# Mutations in a minibinder designed against a bacterial zinc ribbon protein

An arginine in a loop just before the final strand is the most distinctive residue of the binding site on this bacterial zinc ribbon domain-containing protein. In the starting model, a 66-residue minibinder gathers acidic, aromatic and backbone groups around it. All structures and binding effects described here are computed, and none has been measured.

Target sequence: MGMSYEAICNDCGAKFTANEGGGFVFHLLHCDRCGAERAISFKEIGEPHLRYIKGLGVPYSGMTAEHDRHIQETYPGDPMDRDEYEAAVEQLCGQCECGGAYRFNAPPRCPECRSANLRKDPAARRICYD

Starting binder sequence: SLNFGDVSMDFDEDGEDWIVTIRYKDKVKTFRVPEGSRIPYRDDDFVVFFSVRDGDLYVRVFDLNN

Predicted complex (target, then binder):
């Protein structure tokens, strides 16, 4: 589950839209240097995603349960654990234009000063996405 | 905005409502999602459910080909 919100940089005061977390059909990664966003769909990931779902042993989510069980029951490939999967996805994302790497664990960053010290604008509404 | 694969979604607030623009391949669609509503958007390759509750927009995407 992911969230889109209006962020305020605590270091420089810039306001911007930040996204955190992926949805039912994609993951969202950030560059570990500049915070640039990289959304990568499960379709783009391909076979590693099937292997990850197979290795879970339970549905990825309630909303995808039927699809996930079908993969777990019928996909012939070897399962992949979370650490292997995340490494494969990070490799597929490639290198950021700034020279950093896209990571699952990297936070959003201010586009003006690259600070990860952000707060959510309390006056702004949020977008919750799956 | 949300961007994944060939799908792009932009969001704007208009009072209590949200205005959603979806771009996918050669298609562009813009529509309103009122507070308390649930609005589906369907394509051959995916379906999205939009709803607004307590001013927040909820977006759920399903890939029909996976």
């Amino acid at each position: 589950m992911g969230m889109s919100y209006e962020a305020i940089c605590n270091d420089c005061g810039a306001k911007f839209t930040a996204n955190e977390g992926g949805g039912f059909v994609f993951h969202l990664l950030h560059c570990d240097r500049c915070g640039a966003e990289r959304a990568i769909s499960f379709k783009e990931i391909g076979e590693p995603h099937l292997r990850y779902i197979k290795g879970l042993g339970v549905p990825y989510s309630g909303m995808t349960a039927e699809h996930d069980r079908h993969i777990q029951e019928t996909y012939p490939g070897d399962p992949m654990d979370r650490d292997e999967y995340e490494a494969a996805v990070e490799q597929l994302c490639g290198q950021c234009e700034c020279g950093g790497a896209y990571r699952f664990n990297a936070p959003p960053r201010c586009p003006e000063c690259r600070s990860a010290n952000l707060r959510k604008d309390p006056a702004a509404r949020r977008i919750c996405y799956d | 905005s949300l961007n994944f694969g060939d799908v792009s979604m932009d969001f704007d607030e208009d009072g209590e409502d949200w205005i959603v623009t979806i771009r996918y391949k050669d298609k562009v669609k813009t529509f309103r999602v009122p507070e308390g509503s649930r609005i589906p958007y369907r394509d051959d390759d995916f379906v999205v459910f939009f709803s607004v509750r307590d001013g927040d927009l909820y977006v759920r995407v399903f890939d029909l080909n996976n």

That arginine is target R125. Beside it, binder strand 7 pairs through backbone hydrogen bonds with target R126, C128 and D130. The side chains of target I127 and Y129 meet hydrophobic residues from several binder strands. Target F24, V25 and F26 form a further nonpolar patch, and helical M63 and H67 lie near the binder's C-terminal end.

Mutations are always in the binder. Each design is made from, and compared with, the best design so far, called the template.

(1) F4Y adds a hydroxyl to a strand 1 ring that packs against target V25 and F26. Predicted affinity decreases. No reliable pose emerges, so the new contacts are unknown, but a polar group may be hard to accommodate against these nonpolar side chains.

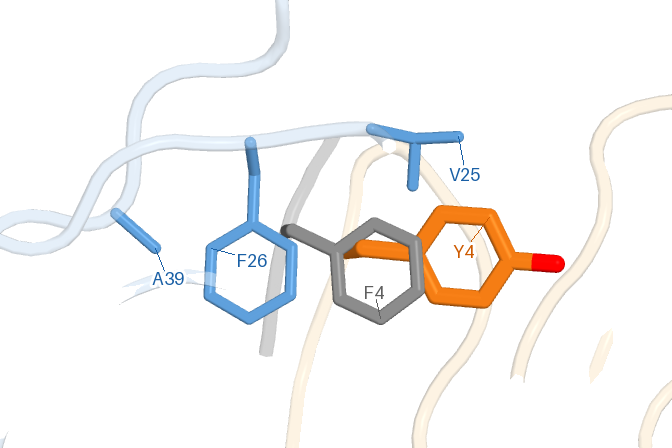
F4Y with target V25, F26 and A39, showing the old side chain in gray, the new one in orange and target residues in blue. Here and below, any dashes link polar atoms that lie close in one sampled model; the text counts only contacts that most of the models share.

(2) L2F/F4Y/N66G combines that hydroxyl with changes to L2, which rests on target Y129, and N66, which makes a backbone hydrogen bond with target H67. The design ranks lower, and its placement on the target is uncertain. F4Y is unfavorable alone, so the result says little about the other mutations.

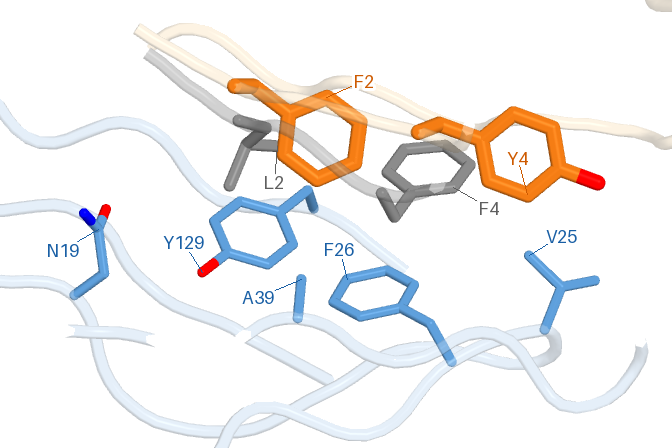
F4Y and L2F with target N19, V25, F26, A39 and Y129.

(3) F62W enlarges a strand 7 ring that lies against target F24 and M63. The mutation is predicted to be tolerated, with essentially no change in rank, and is not carried forward. W62 keeps M63 but loses F24, while binder R60 gains contact with M63. The larger ring appears to redistribute the packing without improving it.

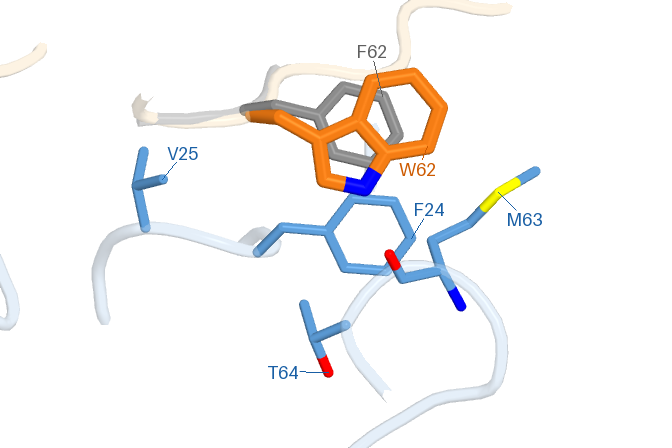
F62W with target F24, V25, M63 and T64.

(4) L2F/L57F replaces leucines with aromatic rings. L2 touches target Y129, while L57 packs on target I127 and pairs its backbone with R126 and C128. The combination is expected to hurt binding, and the model cannot place the binder with confidence. Rigid rings may fit poorly beside the paired strands, though either mutation could be responsible.

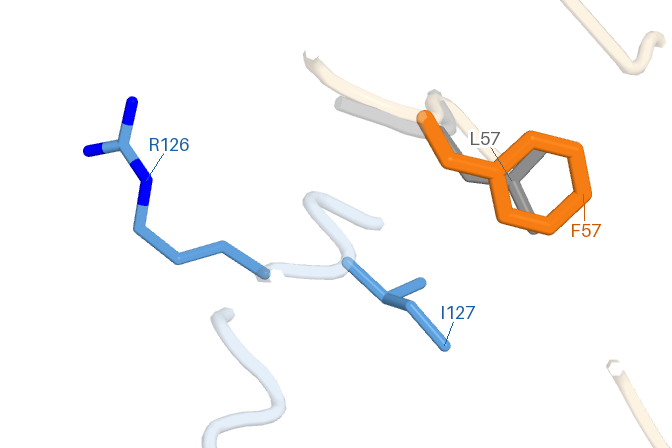
L57F with target R126 and I127.

(5) E16Y/L57E/R60L alters a loop residue that grazes target R125, the leucine on target I127, and an arginine that packs on target F24 and forms a salt bridge with D130. Predicted affinity falls, with no dependable pose. A carboxylate beside nonpolar I127 is a plausible cause, but its effect cannot be separated from the others.

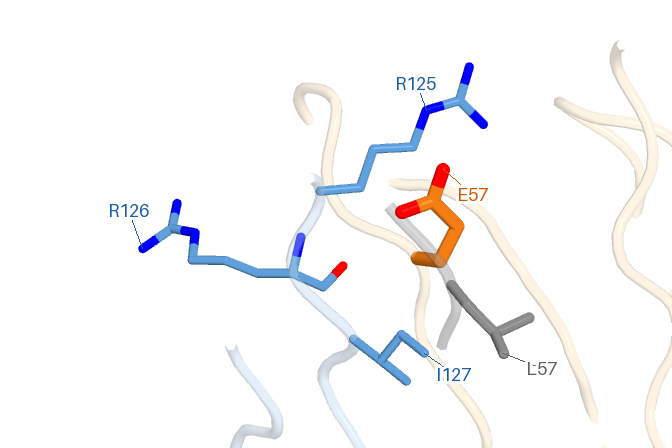
L57E with target R125, R126 and I127.

(6) E16D/V59I/R60S shortens the loop residue near target R125 and the arginine on target F24 and D130. It also enlarges V59, which packs on target Y129 and pairs with the backbone of C128 and D130. Predicted affinity increases, and this design becomes the template. Binder D16 and D17 make backbone hydrogen bonds with R125, I59 reaches I127 as well as Y129, and S60 hydrogen-bonds to D130. Fuller packing and a better-placed loop may both contribute. The salt bridge to D130 appears dispensable in this combination.

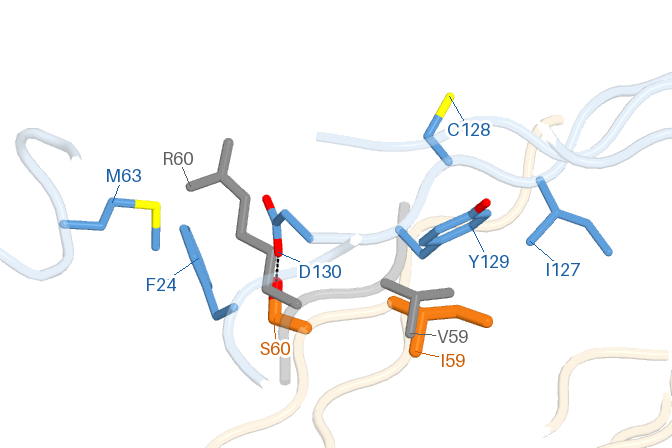
V59I and R60S with target F24, M63, I127, C128, Y129 and D130.

(7) F50M changes a strand 6 residue that has no persistent contact with the target. Predicted affinity rises sharply, and the mutation joins the template. M50 also stays clear of the target, while the bonds from binder G15 and D17 to target R125 disappear, as does the contact of I59 with I127. The contacts do not explain the gain. A flexible methionine may let the binder's own sheet settle differently.

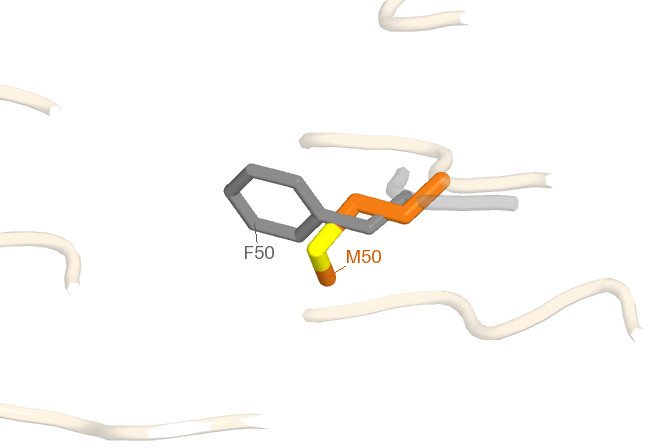
F50M, with no target residue close enough to be drawn.

(8) D10E/T30R lengthens side chains on strands 2 and 4, neither in steady contact with the target. The pair is predicted to be advantageous and is carried forward. Both new residues remain outside the interface, and a salt bridge between binder D63 and target K43 is lost. The benefit may arise within the binder, since glutamate generally suits a strand better than aspartate, but neither mutation is tested alone.

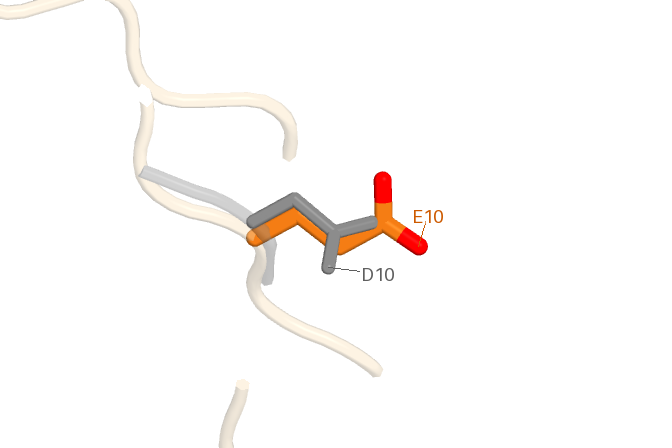
D10E, with no target residue near enough to appear.

(9) L57N puts a polar amide in place of the leucine that packs on target I127 and pairs with R126 and C128. This single mutation is predicted to be highly damaging, and no trustworthy pose is found. Asparagine is close to leucine in size but offers little nonpolar surface and is less suited to strands. It probably weakens both the packing and the support for backbone pairing.

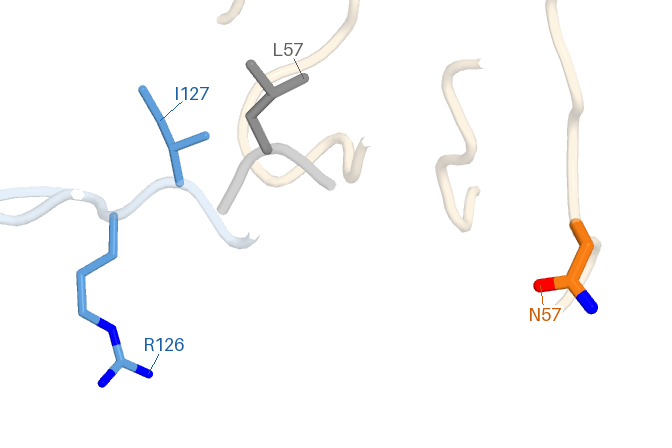
L57N laid onto the template's pose, with target R126 and I127.

(10) W18Q/N66Y replaces the strand 3 tryptophan that lies against target R125 and I127, together with the terminal asparagine, which now only brushes target K43 and H67. The design ranks far lower. Q18 touches and hydrogen-bonds to R125 but leaves I127. Y66 packs on target V25, T64 and H67 and hydrogen-bonds to H67, while binder F62 gains target V25 and T64. These additions at the edge apparently cannot make up for the missing indole, although the mutations are not separated.

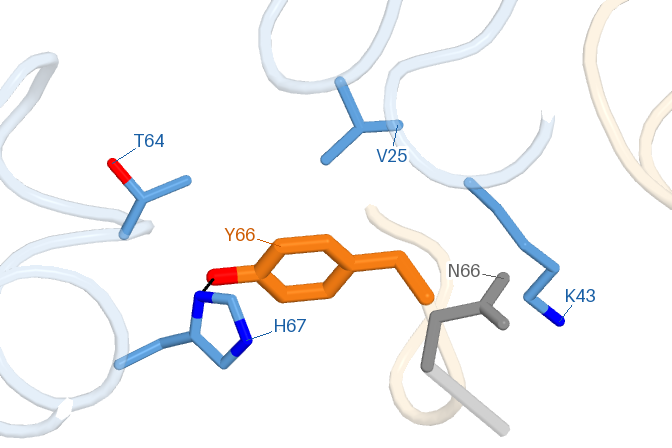
N66Y with target V25, K43, T64 and H67.

(11) L57Y/F62M changes the leucine on target I127 and the ring on target F24 and M63. Predicted affinity decreases. Y57 preserves the backbone pairing and the I127 contact and also reaches target R125, while M62 trades M63 for V25. R125 gains a salt bridge with binder E35 but loses its salt bridge with E13, its hydrogen bond with D16 and its packing with W18. The tyrosine may draw the arginine away from those partners.

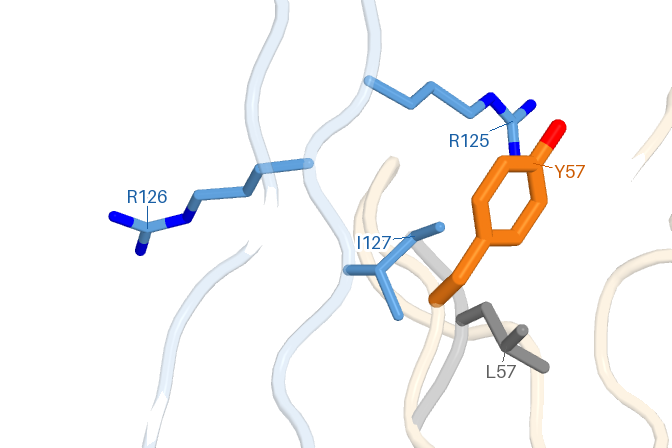
L57Y with target R125, R126 and I127.

(12) G15W/W18D/D56Y alters a loop glycine at the fringe of target R125, the tryptophan on target R125 and I127, and an aspartate that engages target R126 through packing, a salt bridge and a hydrogen bond to its backbone. Predicted affinity falls steeply, and the pose is unresolved. The design removes an indole, the charge facing R126 and a flexible loop residue together, any of which could matter.

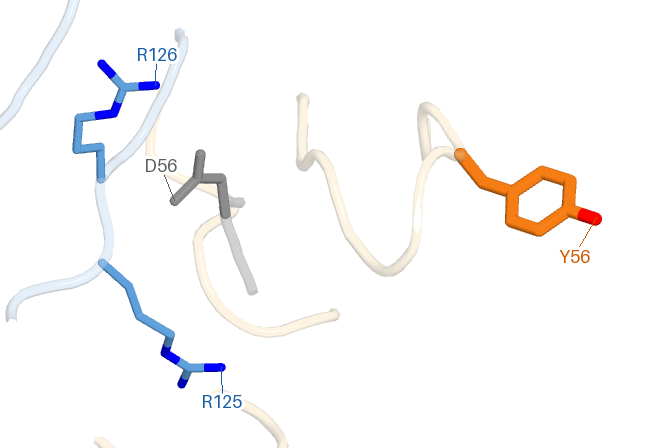
D56Y laid onto the template's pose, with target R125 and R126.

(13) L2F/F11M/S60A changes L2, which now touches target N19 and Y129, F11, which packs on target I127, and S60, which now rests on target F24. The combination is expected to hurt binding severely and yields no convincing pose. Reshaping the packing on I127 and Y129 at once may be too disruptive. L2F has now appeared in three lower-ranking designs, though never alone.

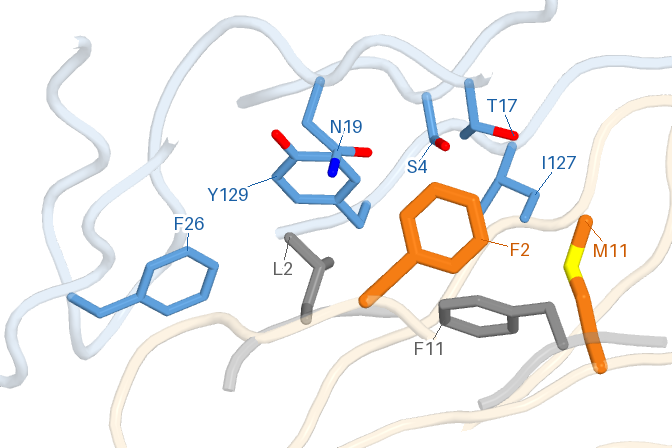
L2F and F11M laid onto the template's pose, with target N19, F26, I127 and Y129 among the residues drawn.

(14) N3D/I59V/F62A adds a charge at a position that skims target A39, trims the isoleucine on target Y129, and removes the ring on target F24 and M63. The design ranks much lower. D3 remains peripheral. V59 keeps its backbone pairing but loses Y129, and A62 has no lasting target contact. Lost nonpolar packing is the likely cause, suggesting that strand pairing alone is insufficient.

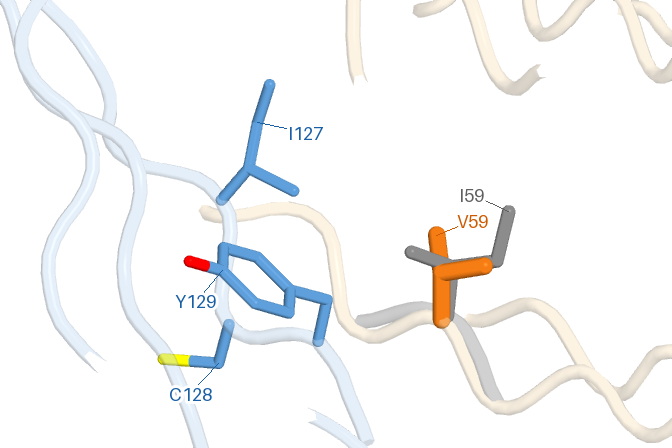
I59V with target I127, C128 and Y129.

(15) D56E/N66Q adds a methylene to both the aspartate on target R126 and the asparagine near target K43 and H67. Predicted affinity decreases greatly. E56 retains the packing and salt bridge with R126 but loses the hydrogen bond to its backbone. Q66 packs on H67 and makes a backbone hydrogen bond with it. The lost bond is the likelier explanation, as a longer side chain can preserve a charge pair while missing a fixed backbone group.

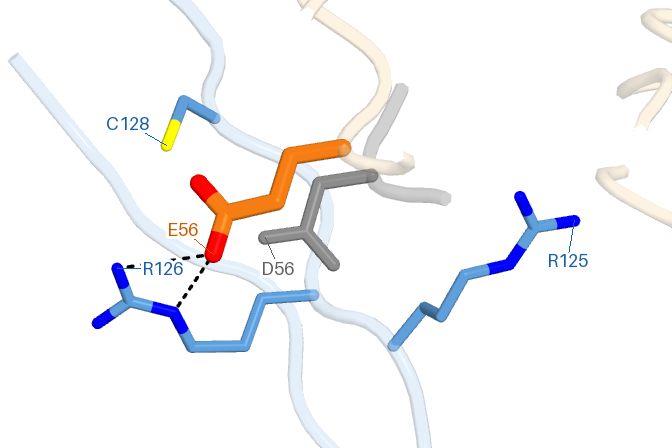
D56E with target R125, R126 and C128.

(16) E13D/W18Y/N66D shortens the glutamate that packs on target R125 and forms a salt bridge with it. It also shrinks the ring on target R125 and I127 and puts a charged side chain at the terminus near target K43 and H67. Predicted affinity falls sharply. D13 keeps the salt bridge without the packing, Y18 still touches R125 and I127, and D66 has no steady contact. The backbone hydrogen bond with R125 shifts from binder D16 to G15. Smaller side chains may enclose the arginine less well, though no single cause is established.

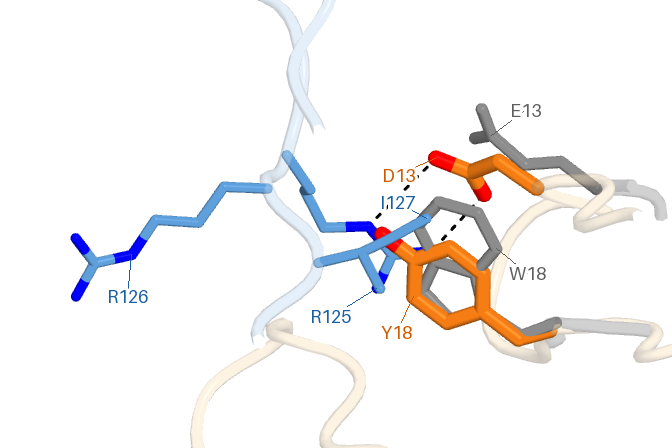
W18Y and E13D with target R125, R126 and I127.

(17) F4H/D56A replaces the ring that now packs on target V25, F26, A39 and S41, along with the aspartate on target R126. The pair is predicted to be strongly damaging. H4 retains only V25 and F26, and A56 touches R126 without a salt bridge or hydrogen bond. Both losses probably contribute, and the result agrees with the earlier signs that position 4 disfavors polar rings.

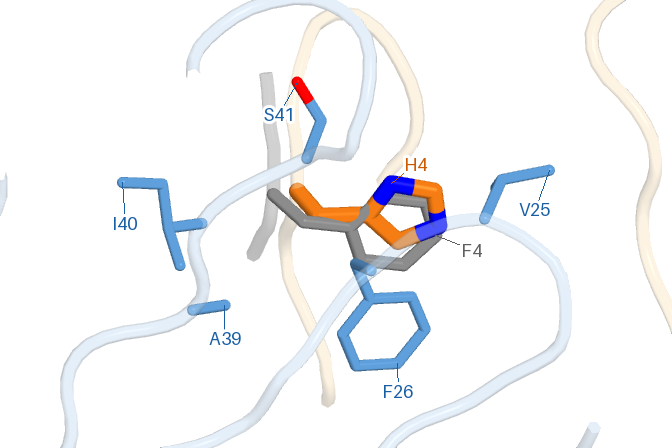
F4H with target V25, F26, A39, I40 and S41.

(18) N3H/I59V/S60R changes the asparagine at the edge of target A39 and returns I59, on target Y129, and S60, on target F24, to their starting identities. The design ranks far below the template. H3 stays marginal, V59 again loses Y129, and R60 packs on F24 and D130 without restoring the salt bridge. As in design 14, the smaller residue at position 59 is a plausible cause, though in both cases position 3 also changes.

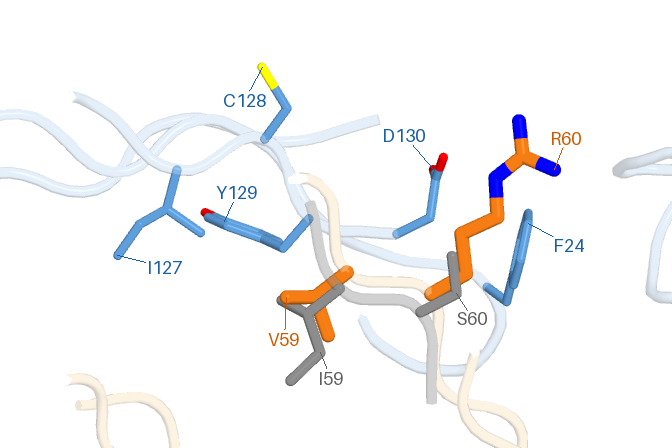
I59V and S60R with target F24, I127, C128, Y129 and D130.

The best design overall is design 8, which carries D10E/E16D/T30R/F50M/V59I/R60S. It ranks far above the starting binder, and its interface is predicted with confidence.

Final binder sequence: SLNFGDVSMEFDEDGDDWIVTIRYKDKVKRFRVPEGSRIPYRDDDFVVFMSVRDGDLYISVFDLNN

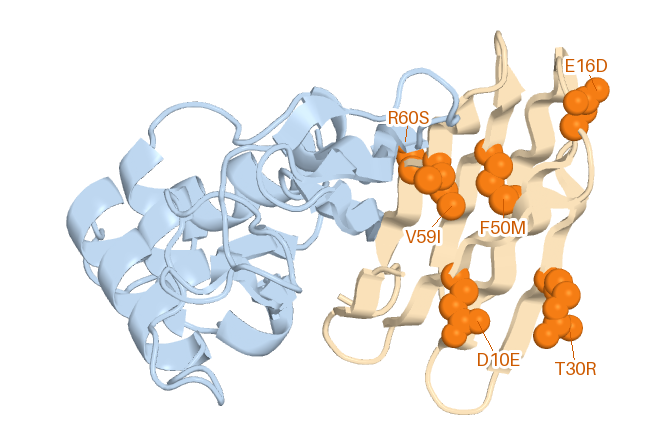
The final complex, with the target in pale blue, the binder in pale orange and side chains that differ from the start as orange spheres.

Against this target, the predictions favor a binder strand that pairs with the backbone from target R126 to D130 and carries well-fitted aliphatic side chains. These are leucine at position 57 against target I127 and, less certainly, isoleucine at 59 against Y129, with binder F11 and L2 completing the packing. Binder position 4 favors a nonpolar ring on target V25 and F26. Position 62 accepts phenylalanine or tryptophan near target M63, and a small serine serves at 60.

Around the target's arginines, fit appears to matter as much as charge. The favored arrangement places binder E13, W18 and the D16 backbone at R125, with a short aspartate at 56 that reaches both the side chain and the backbone of R126. Most of this evidence comes from combined mutations.

The predictions disfavor polar or aromatic replacements at position 57, polar rings at 4, smaller residues at 18, and giving up central packing for contacts at the C-terminus. They also favor attention to positions outside the interface, since F50M gives the largest predicted gain of any step without steadily touching the target.